User: How does this nanobody sit on its target, a eukaryotic NFACT RNA-binding domain-containing protein?

Target: MVFYFKARPEAGDYTIFMGLDKYENEELIKYGFPEDVWFHVDKMSSAHVYVRLHKGQTIDSMSEGLLEDCAQLVKANSIQGNKVNNVDVVYTPWSNLKKINVNK

Starting nanobody: QVQLQESGGGLVQAGGSLRLSCTTSGFDIDYVLLSWFRQAPGEEREFVGAILALFGSTDYADSVKGRFTISRDNAKNTFYLQMNSLKTEDTAVYYCARLLGSDDPPPDYVWGQGTQVTVSS

Structure prediction before any mutation:
Amino acid sequence: MVFYFKARPEAGDYTIFMGLDKYENEELIKYGFPEDVWFHVDKMSSAHVYVRLHKGQTIDSMSEGLLEDCAQLVKANSIQGNKVNNVDVVYTPWSNLKKINVNK
Amino acid sequence: QVQLQESGGGLVQAGGSLRLSCTTSGFDIDYVLLSWFRQAPGEEREFVGAILALFGSTDYADSVKGRFTISRDNAKNTFYLQMNSLKTEDTAVYYCARLLGSDDPPPDYVWGQGTQVTVSS
């Protein structure tokens, strides 16, 4: 079950959500909104954390506090990421994540 | 290094209340999803509820909504399950758990050893 929660008040009135397994993570990629920003630990397997921005806002609208919370969430809930001190976290609008099935 | 230990289980009459504790060590609980599960004999382990501690956000299974509340202790690495209006069907071993990661199916959890809750009619 995808976990939905509110950002801390000082970060703004945003909904944050996180898939709790690989299948939920795949569904979230499939059914996102243009206002969703996806967070992932760089170059390794990771949890997926999203923040839903307000309509018309862009990735540049996020405060440093919101960015830090989302990055810490994705790190802490990743199998490999929670075990290391320093990781890069990448984030991008959901629309950049479009999944396409390729013939295997 | 990551450890969770439940306590507070026991025998209680239907309609009664009980408070379970989960004491954690080896990690910072602020950004980690912390959960309660339960397992009755012969059944699969069932989700009860979860908390994301820094955010104060909780979610609950439908079967316990309005009766159970998860909270944390600011001064300790401890979170709680307050169980009110207990029913005989709440009888189970209760486990606290920390999500290690959502990367793989099924989700990886670190589990406590469990505490028995028995609700008598």
């Amino acid at each position: 079950m995808v976990f939905y929660f509110k950002a801390r008040p000082e970060a703004g009135d945003y909904t944050i959500f996180m898939g709790l397994d690989k299948y939920e993570n795949e569904e979230l990629i499939k059914y996102g909104f243009p206002e969703d920003v996806w967070f992932h630990v760089d170059k390794m397997s990771s949890a997926h954390v999203y923040v839903r921005l307000h309509k018309g806002q862009t990735i540049d609208s996020m405060s440093e506090g919101l960015l830090e919370d989302c990055a810490q969430l994705v790190k802490a809930n990743s199998i490999q990421g929670n075990k290391v001190n320093n990781v890069d976290v990448v984030y991008t609008p959901w629309s950049n994540l479009k999944k396409i099935n390729v013939n295997k | 290094q990551v450890q969770l230990q439940e306590s507070g289980g026991g025998l209680v009459q239907a309609g009664g209340s009980l408070r379970l504790s989960c004491t954690t060590s080896g990690f910072d609980i602020d950004y980690v999803l912390l959960s309660w599960f339960r397992q009755a004999p012969g059944e699969e382990r069932e989700f009860v509820g979860a908390i994301l501690a820094l955010f104060g956000s909780t979610d609950y299974a439908d079967s316990v909504k309005g009766r159970f509340t998860i909270s944390r202790d600011n001064a300790k690495n401890t979170f709680y399950l307050q169980m009110n209006s207990l029913k005989t069907e709440d009888t189970a071993v209760y486990y606290c758990a920390r999500l290690l990661g959502s990367d793989d199916p099924p989700p990886d959890y670190v589990w406590g050893q469990g505490t028995q809750v028995t609700v008598s009619s």

Expert: The structures and binding effects described here are all computed, not measured. Numbering is sequential along each chain.

Binder Y31 in CDR1 lies against the target helix carrying D69, Q72 and L73. Binder L33, L52 and F55 cover a hydrophobic patch around target F3 and F5. In CDR3, S102 and D103 hydrogen-bond to the target's loops around G19, S45 and I79. Each trial is compared with the reference, the best design so far.

User: What does Y31L do?

Expert: Y31L ranks lower. Tyrosine hydrogen-bonds to target D69 and rests against Q72 and L73, whereas leucine only grazes target A76 and N77. The missing hydroxyl and smaller surface probably account for the loss.

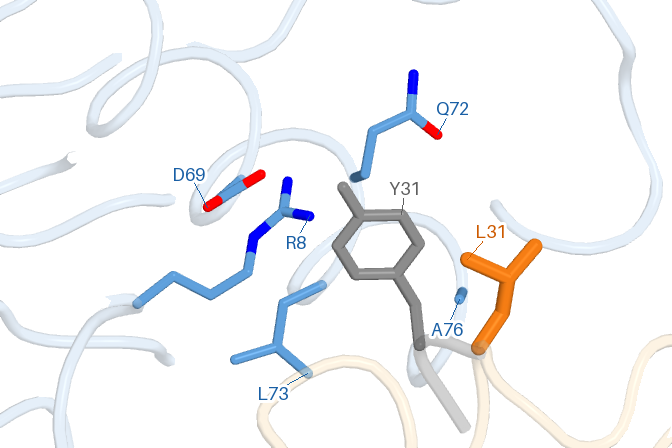
Y31L, with the old side chain gray, the new one orange, and target residues including D69, Q72 and L73 blue. Here and below, any dashes link polar atoms that lie close in one sampled model; the discussion ignores those that don't recur across predictions.

User: And D104R with P107G?

Expert: The pair brings a predicted gain and becomes the reference. R104 keeps the contact with target I79 and adds a backbone hydrogen bond to target K22. G107 leaves target D21, which binder P106 now meets, while binder P105 leaves target Y23. Glycine's flexibility may help the loop settle, but neither mutation can be credited alone.

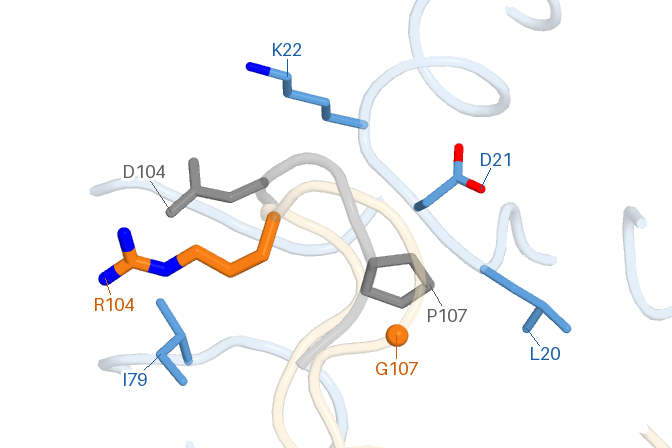
D104R and P107G beside target L20, D21, K22 and I79.

User: How does R98T fare?

Expert: It gives a predicted loss. Arginine only brushes target A76 and N82 in the reference, and the shorter threonine makes no lasting contact. Binder P106 also leaves target D21 as binder P105 returns to target Y23. These small changes do not fully explain the result.

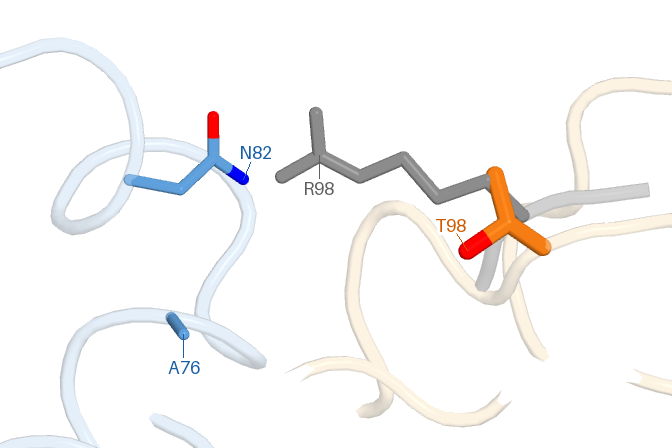
R98T near target A76 and N82.

User: What about L33F with D103N?

Expert: That combination ranks far lower. Binder D103 hydrogen-bonds to target S45 and the backbone of S46 and I79, while asparagine keeps only a bond from its own backbone to S45. F33 stays on target F3 but trades L20 for F5 and M18. The lost polar network is a plausible cause, though the mutations are not separated.

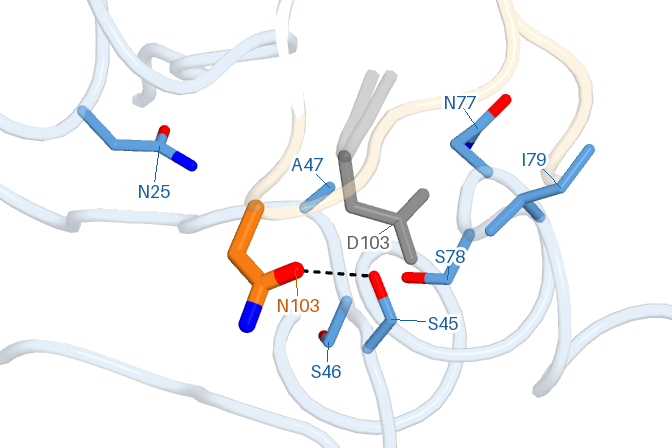
D103N among target S45, S46, S78 and I79.

User: What happens with L52F?

Expert: The ranking is about the same, so leucine stays. Phenylalanine keeps target F3, F5 and L73 and reaches M18, while binder S57 loses target F3. Either hydrophobic side chain seems to suit this patch.

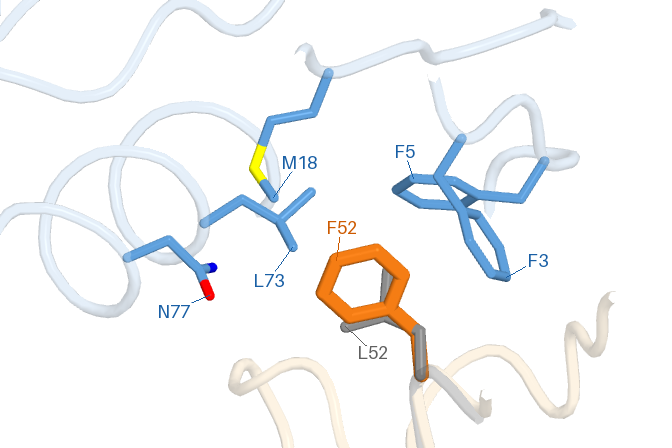
L52F with target F3, F5, M18 and L73.

User: And P106N?

Expert: P106N makes no appreciable difference. Proline rests against target D21 and Y23, whereas asparagine merely skims D21. New contacts from binder P105 to target Y23 and binder D108 to target I79 may compensate.

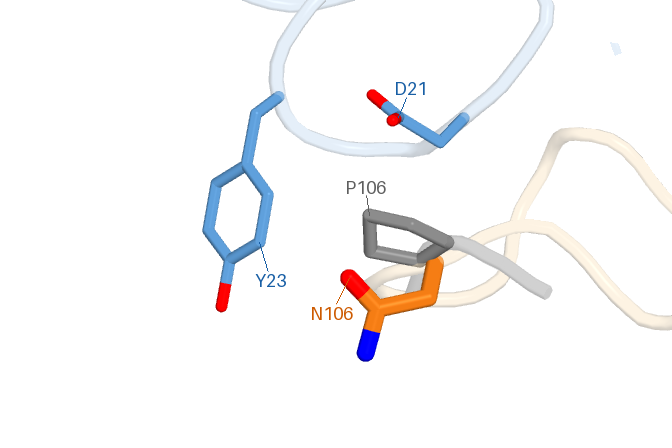
P106N beside target D21 and Y23.

User: What do D103K and R104V do together?

Expert: They produce a large predicted loss. K103 lacks aspartate's side-chain hydrogen bonds to target S45, S46 and I79, and V104 gives up target K22 and I79. Binder S102 also loses target G19 and L20. A long, positive lysine probably fits poorly where a short hydrogen-bond acceptor sits, but valine may share the blame.

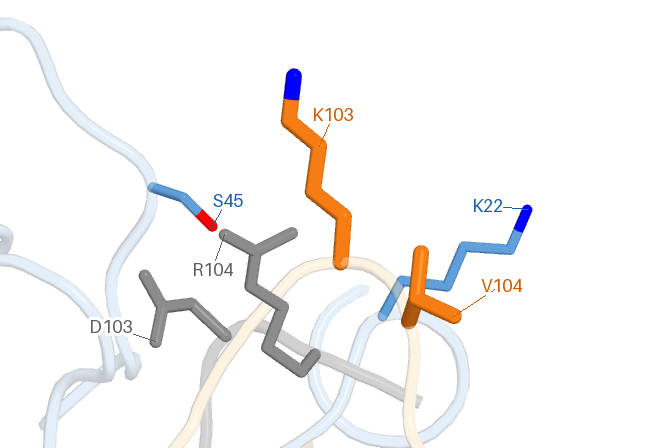
D103K and R104V near target K22 and S45, with the old binder laid onto the new pose.

User: How about Y31T with S102N?

Expert: This design ranks far lower. T31 keeps a backbone hydrogen bond to target N77 but loses D69, Q72 and L73. N102 still bonds to target G19, K22 and N25 and adds H48, while exchanging L20 for A47. Losing the helix contacts is a likely cost, as with Y31L, although asparagine may contribute.

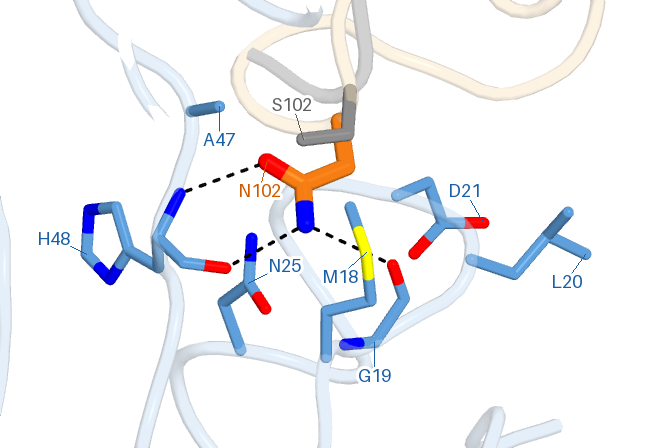
S102N among target G19, L20, N25, A47 and H48.

User: What does S57I do?

Expert: S57I ranks lower. Both side chains touch target F3 and F5, so the extra hydrophobic bulk finds no new partner, and binder D59 loses target F3. The branched isoleucine may crowd its neighbour.

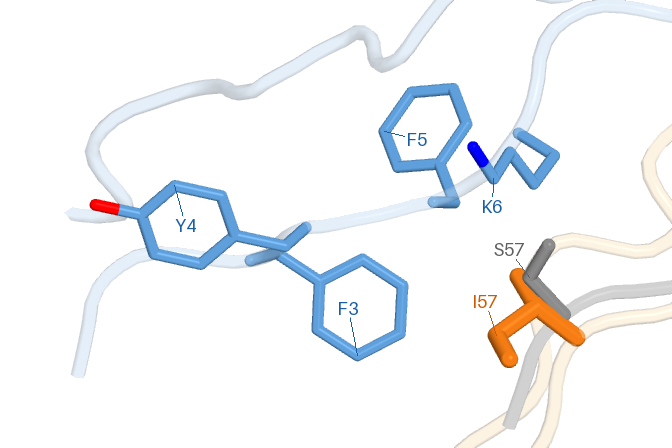
S57I beside target F3, Y4, F5 and K6.

User: And L33F with L100H?

Expert: They leave the ranking essentially unchanged. F33 keeps target F3 and L20 and adds M18, binder L52 loses target F3, and H100 meets target I79 as leucine does. Phenylalanine at 33 is therefore tolerable here, suggesting that its earlier loss depends on being paired with D103N.

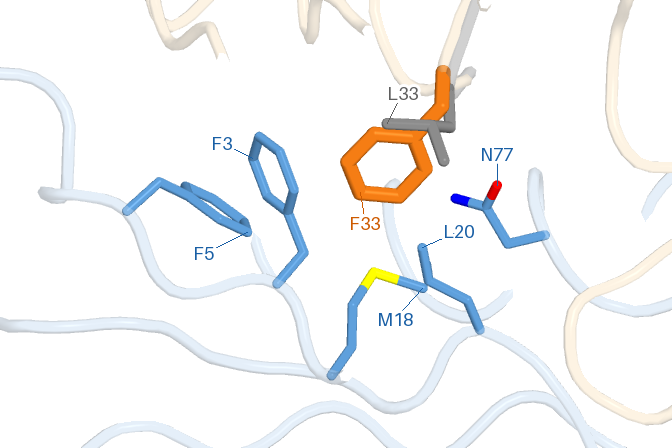
L33F with target F3, F5, M18 and L20.

User: How does Y31L fare on the current reference?

Expert: Again it is a predicted loss. Leucine now rests against target Q72 and A76 and keeps the backbone bond to N77, but misses D69 and L73. Every replacement tried at 31 loses those contacts, which suggests that tyrosine's reach and hydroxyl matter.

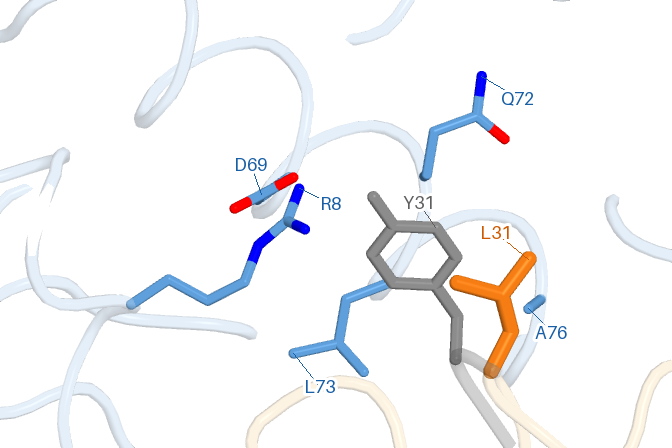
Y31L near target D69, Q72, L73 and A76.

User: What about R104W?

Expert: It ranks about level with the reference. Tryptophan only grazes target K22 and S45, giving up the K22 backbone bond and I79 contact, and binder S102 loses target G19 and L20. In possible compensation, binder R98 bonds to the backbone of target A76 and binder L100 reaches target S78 and N82. A positive charge at 104 appears unnecessary.

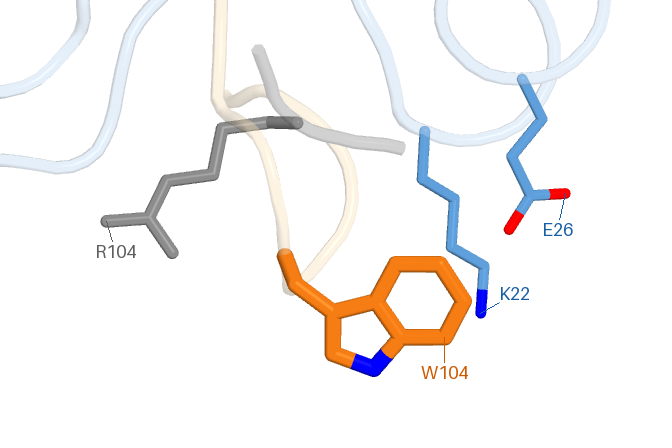
R104W near target K22 and E26, with the old binder laid onto the new pose.

User: And L54A?

Expert: Neither a gain nor a loss is predicted. Leucine leans on target R8, while alanine bonds to it through the backbone. Binder Y31 also bonds to target R8, and binder F55 reaches target I16. Bulk at 54 seems dispensable.

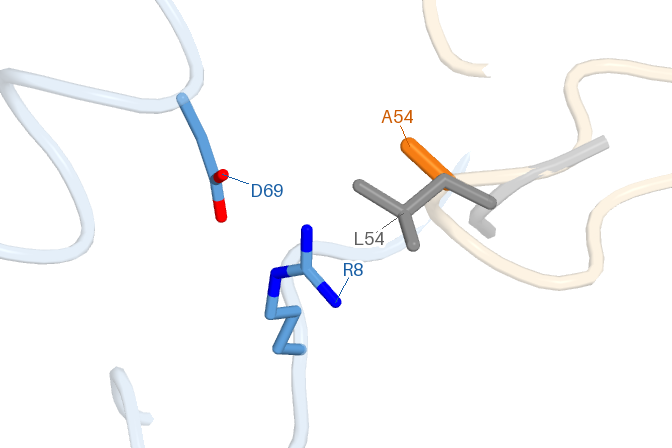
L54A beside target R8 and D69.

User: What happens with S102T and D103N?

Expert: The pair ranks about the same. N103 hydrogen-bonds to target S45 but loses S46, S78 and I79. T102 gives up the bond to target G19, lies along G19, L20 and D21, and adds a side-chain bond to N25. Binder R98 and L100 gain bonds to the backbone of target A76 and I79, respectively. These additions may offset the losses, so aspartate at 103 is replaceable in this setting.

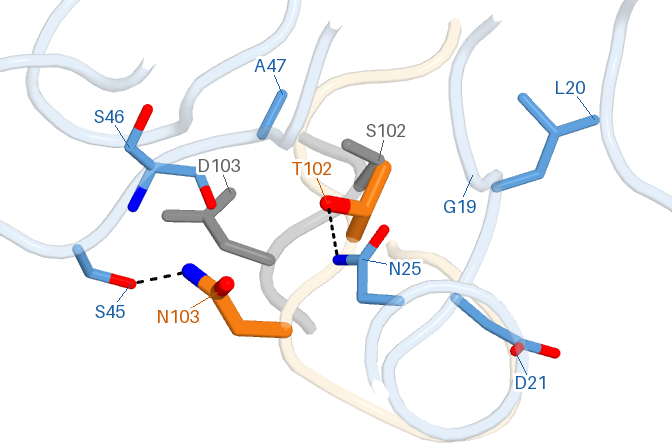
S102T and D103N among target G19, L20, D21, N25, S45 and S46.

User: What does L99F do?

Expert: L99F ranks higher and is carried forward in the new reference. Leucine hardly reaches target L20 and N77, whereas phenylalanine sits against both and against M18. Binder L33 also gains target M18, while binder R98 and L100 engage target A76 and N82. The larger ring probably fills spare hydrophobic space, outweighing binder S102's lost contacts with target G19 and L20.

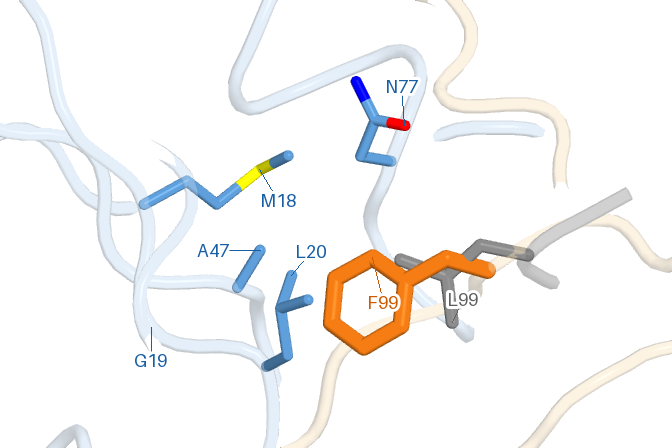
L99F with target M18, L20 and N77.

User: And P106G?

Expert: The ranking holds steady, so proline stays. In this reference it has no persistent target contact, and glycine only brushes target D21. Binder S102 loses a bond to target S45 and binder D103 loses its packing against target H40, without evident cost.

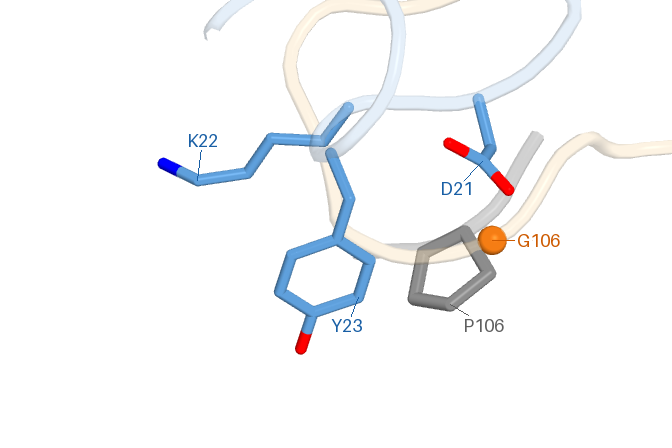
P106G near target D21, K22 and Y23.

User: Which design is best overall?

Expert: The one carrying L99F, D104R and P107G, which ranks far higher than the start and has a confidently predicted interface.

Final nanobody: QVQLQESGGGLVQAGGSLRLSCTTSGFDIDYVLLSWFRQAPGEEREFVGAILALFGSTDYADSVKGRFTISRDNAKNTFYLQMNSLKTEDTAVYYCARFLGSDRPPGDYVWGQGTQVTVSS

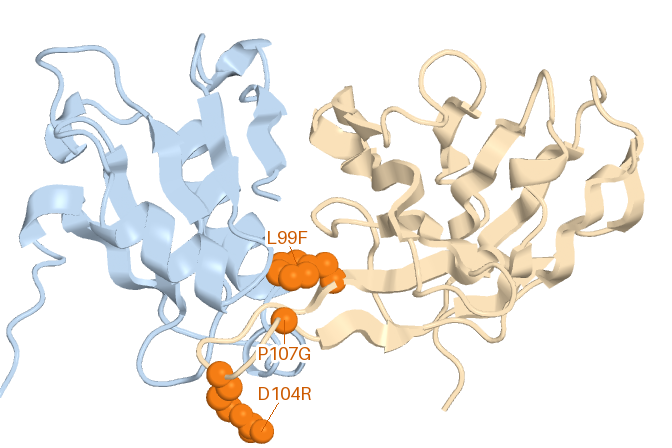
The final complex, with the target pale blue, the binder pale orange and side chains that differ from the start as orange spheres.

User: What does this target want from a binder?

Expert: The predictions favor tyrosine at binder position 31, bonding to target D69 and lying along Q72 and L73. They favor hydrophobic side chains at 33 and 52 over the target's F3 and F5 patch, alongside binder F55, which is untested. Phenylalanine at 99, against target M18, L20 and N77, is the only mutation with a predicted gain on its own.

CDR3 appears to suit small polar residues at 102 and 103. In the final model, binder S102 bonds to target S45, and binder D103 to target H40, H48 and the S46 backbone. Arginine is favored over threonine at 98, where it reaches target A76 and N82, and R104 with G107 is favored as a pair. Binder positions 54, 104 and 106 tolerate the single substitutions tried.

The predictions argue against shrinking binder Y31 or placing isoleucine at 57. Replacing binder D103 is risky: it accompanies large predicted losses with L33F or R104V and only breaks even alongside S102T.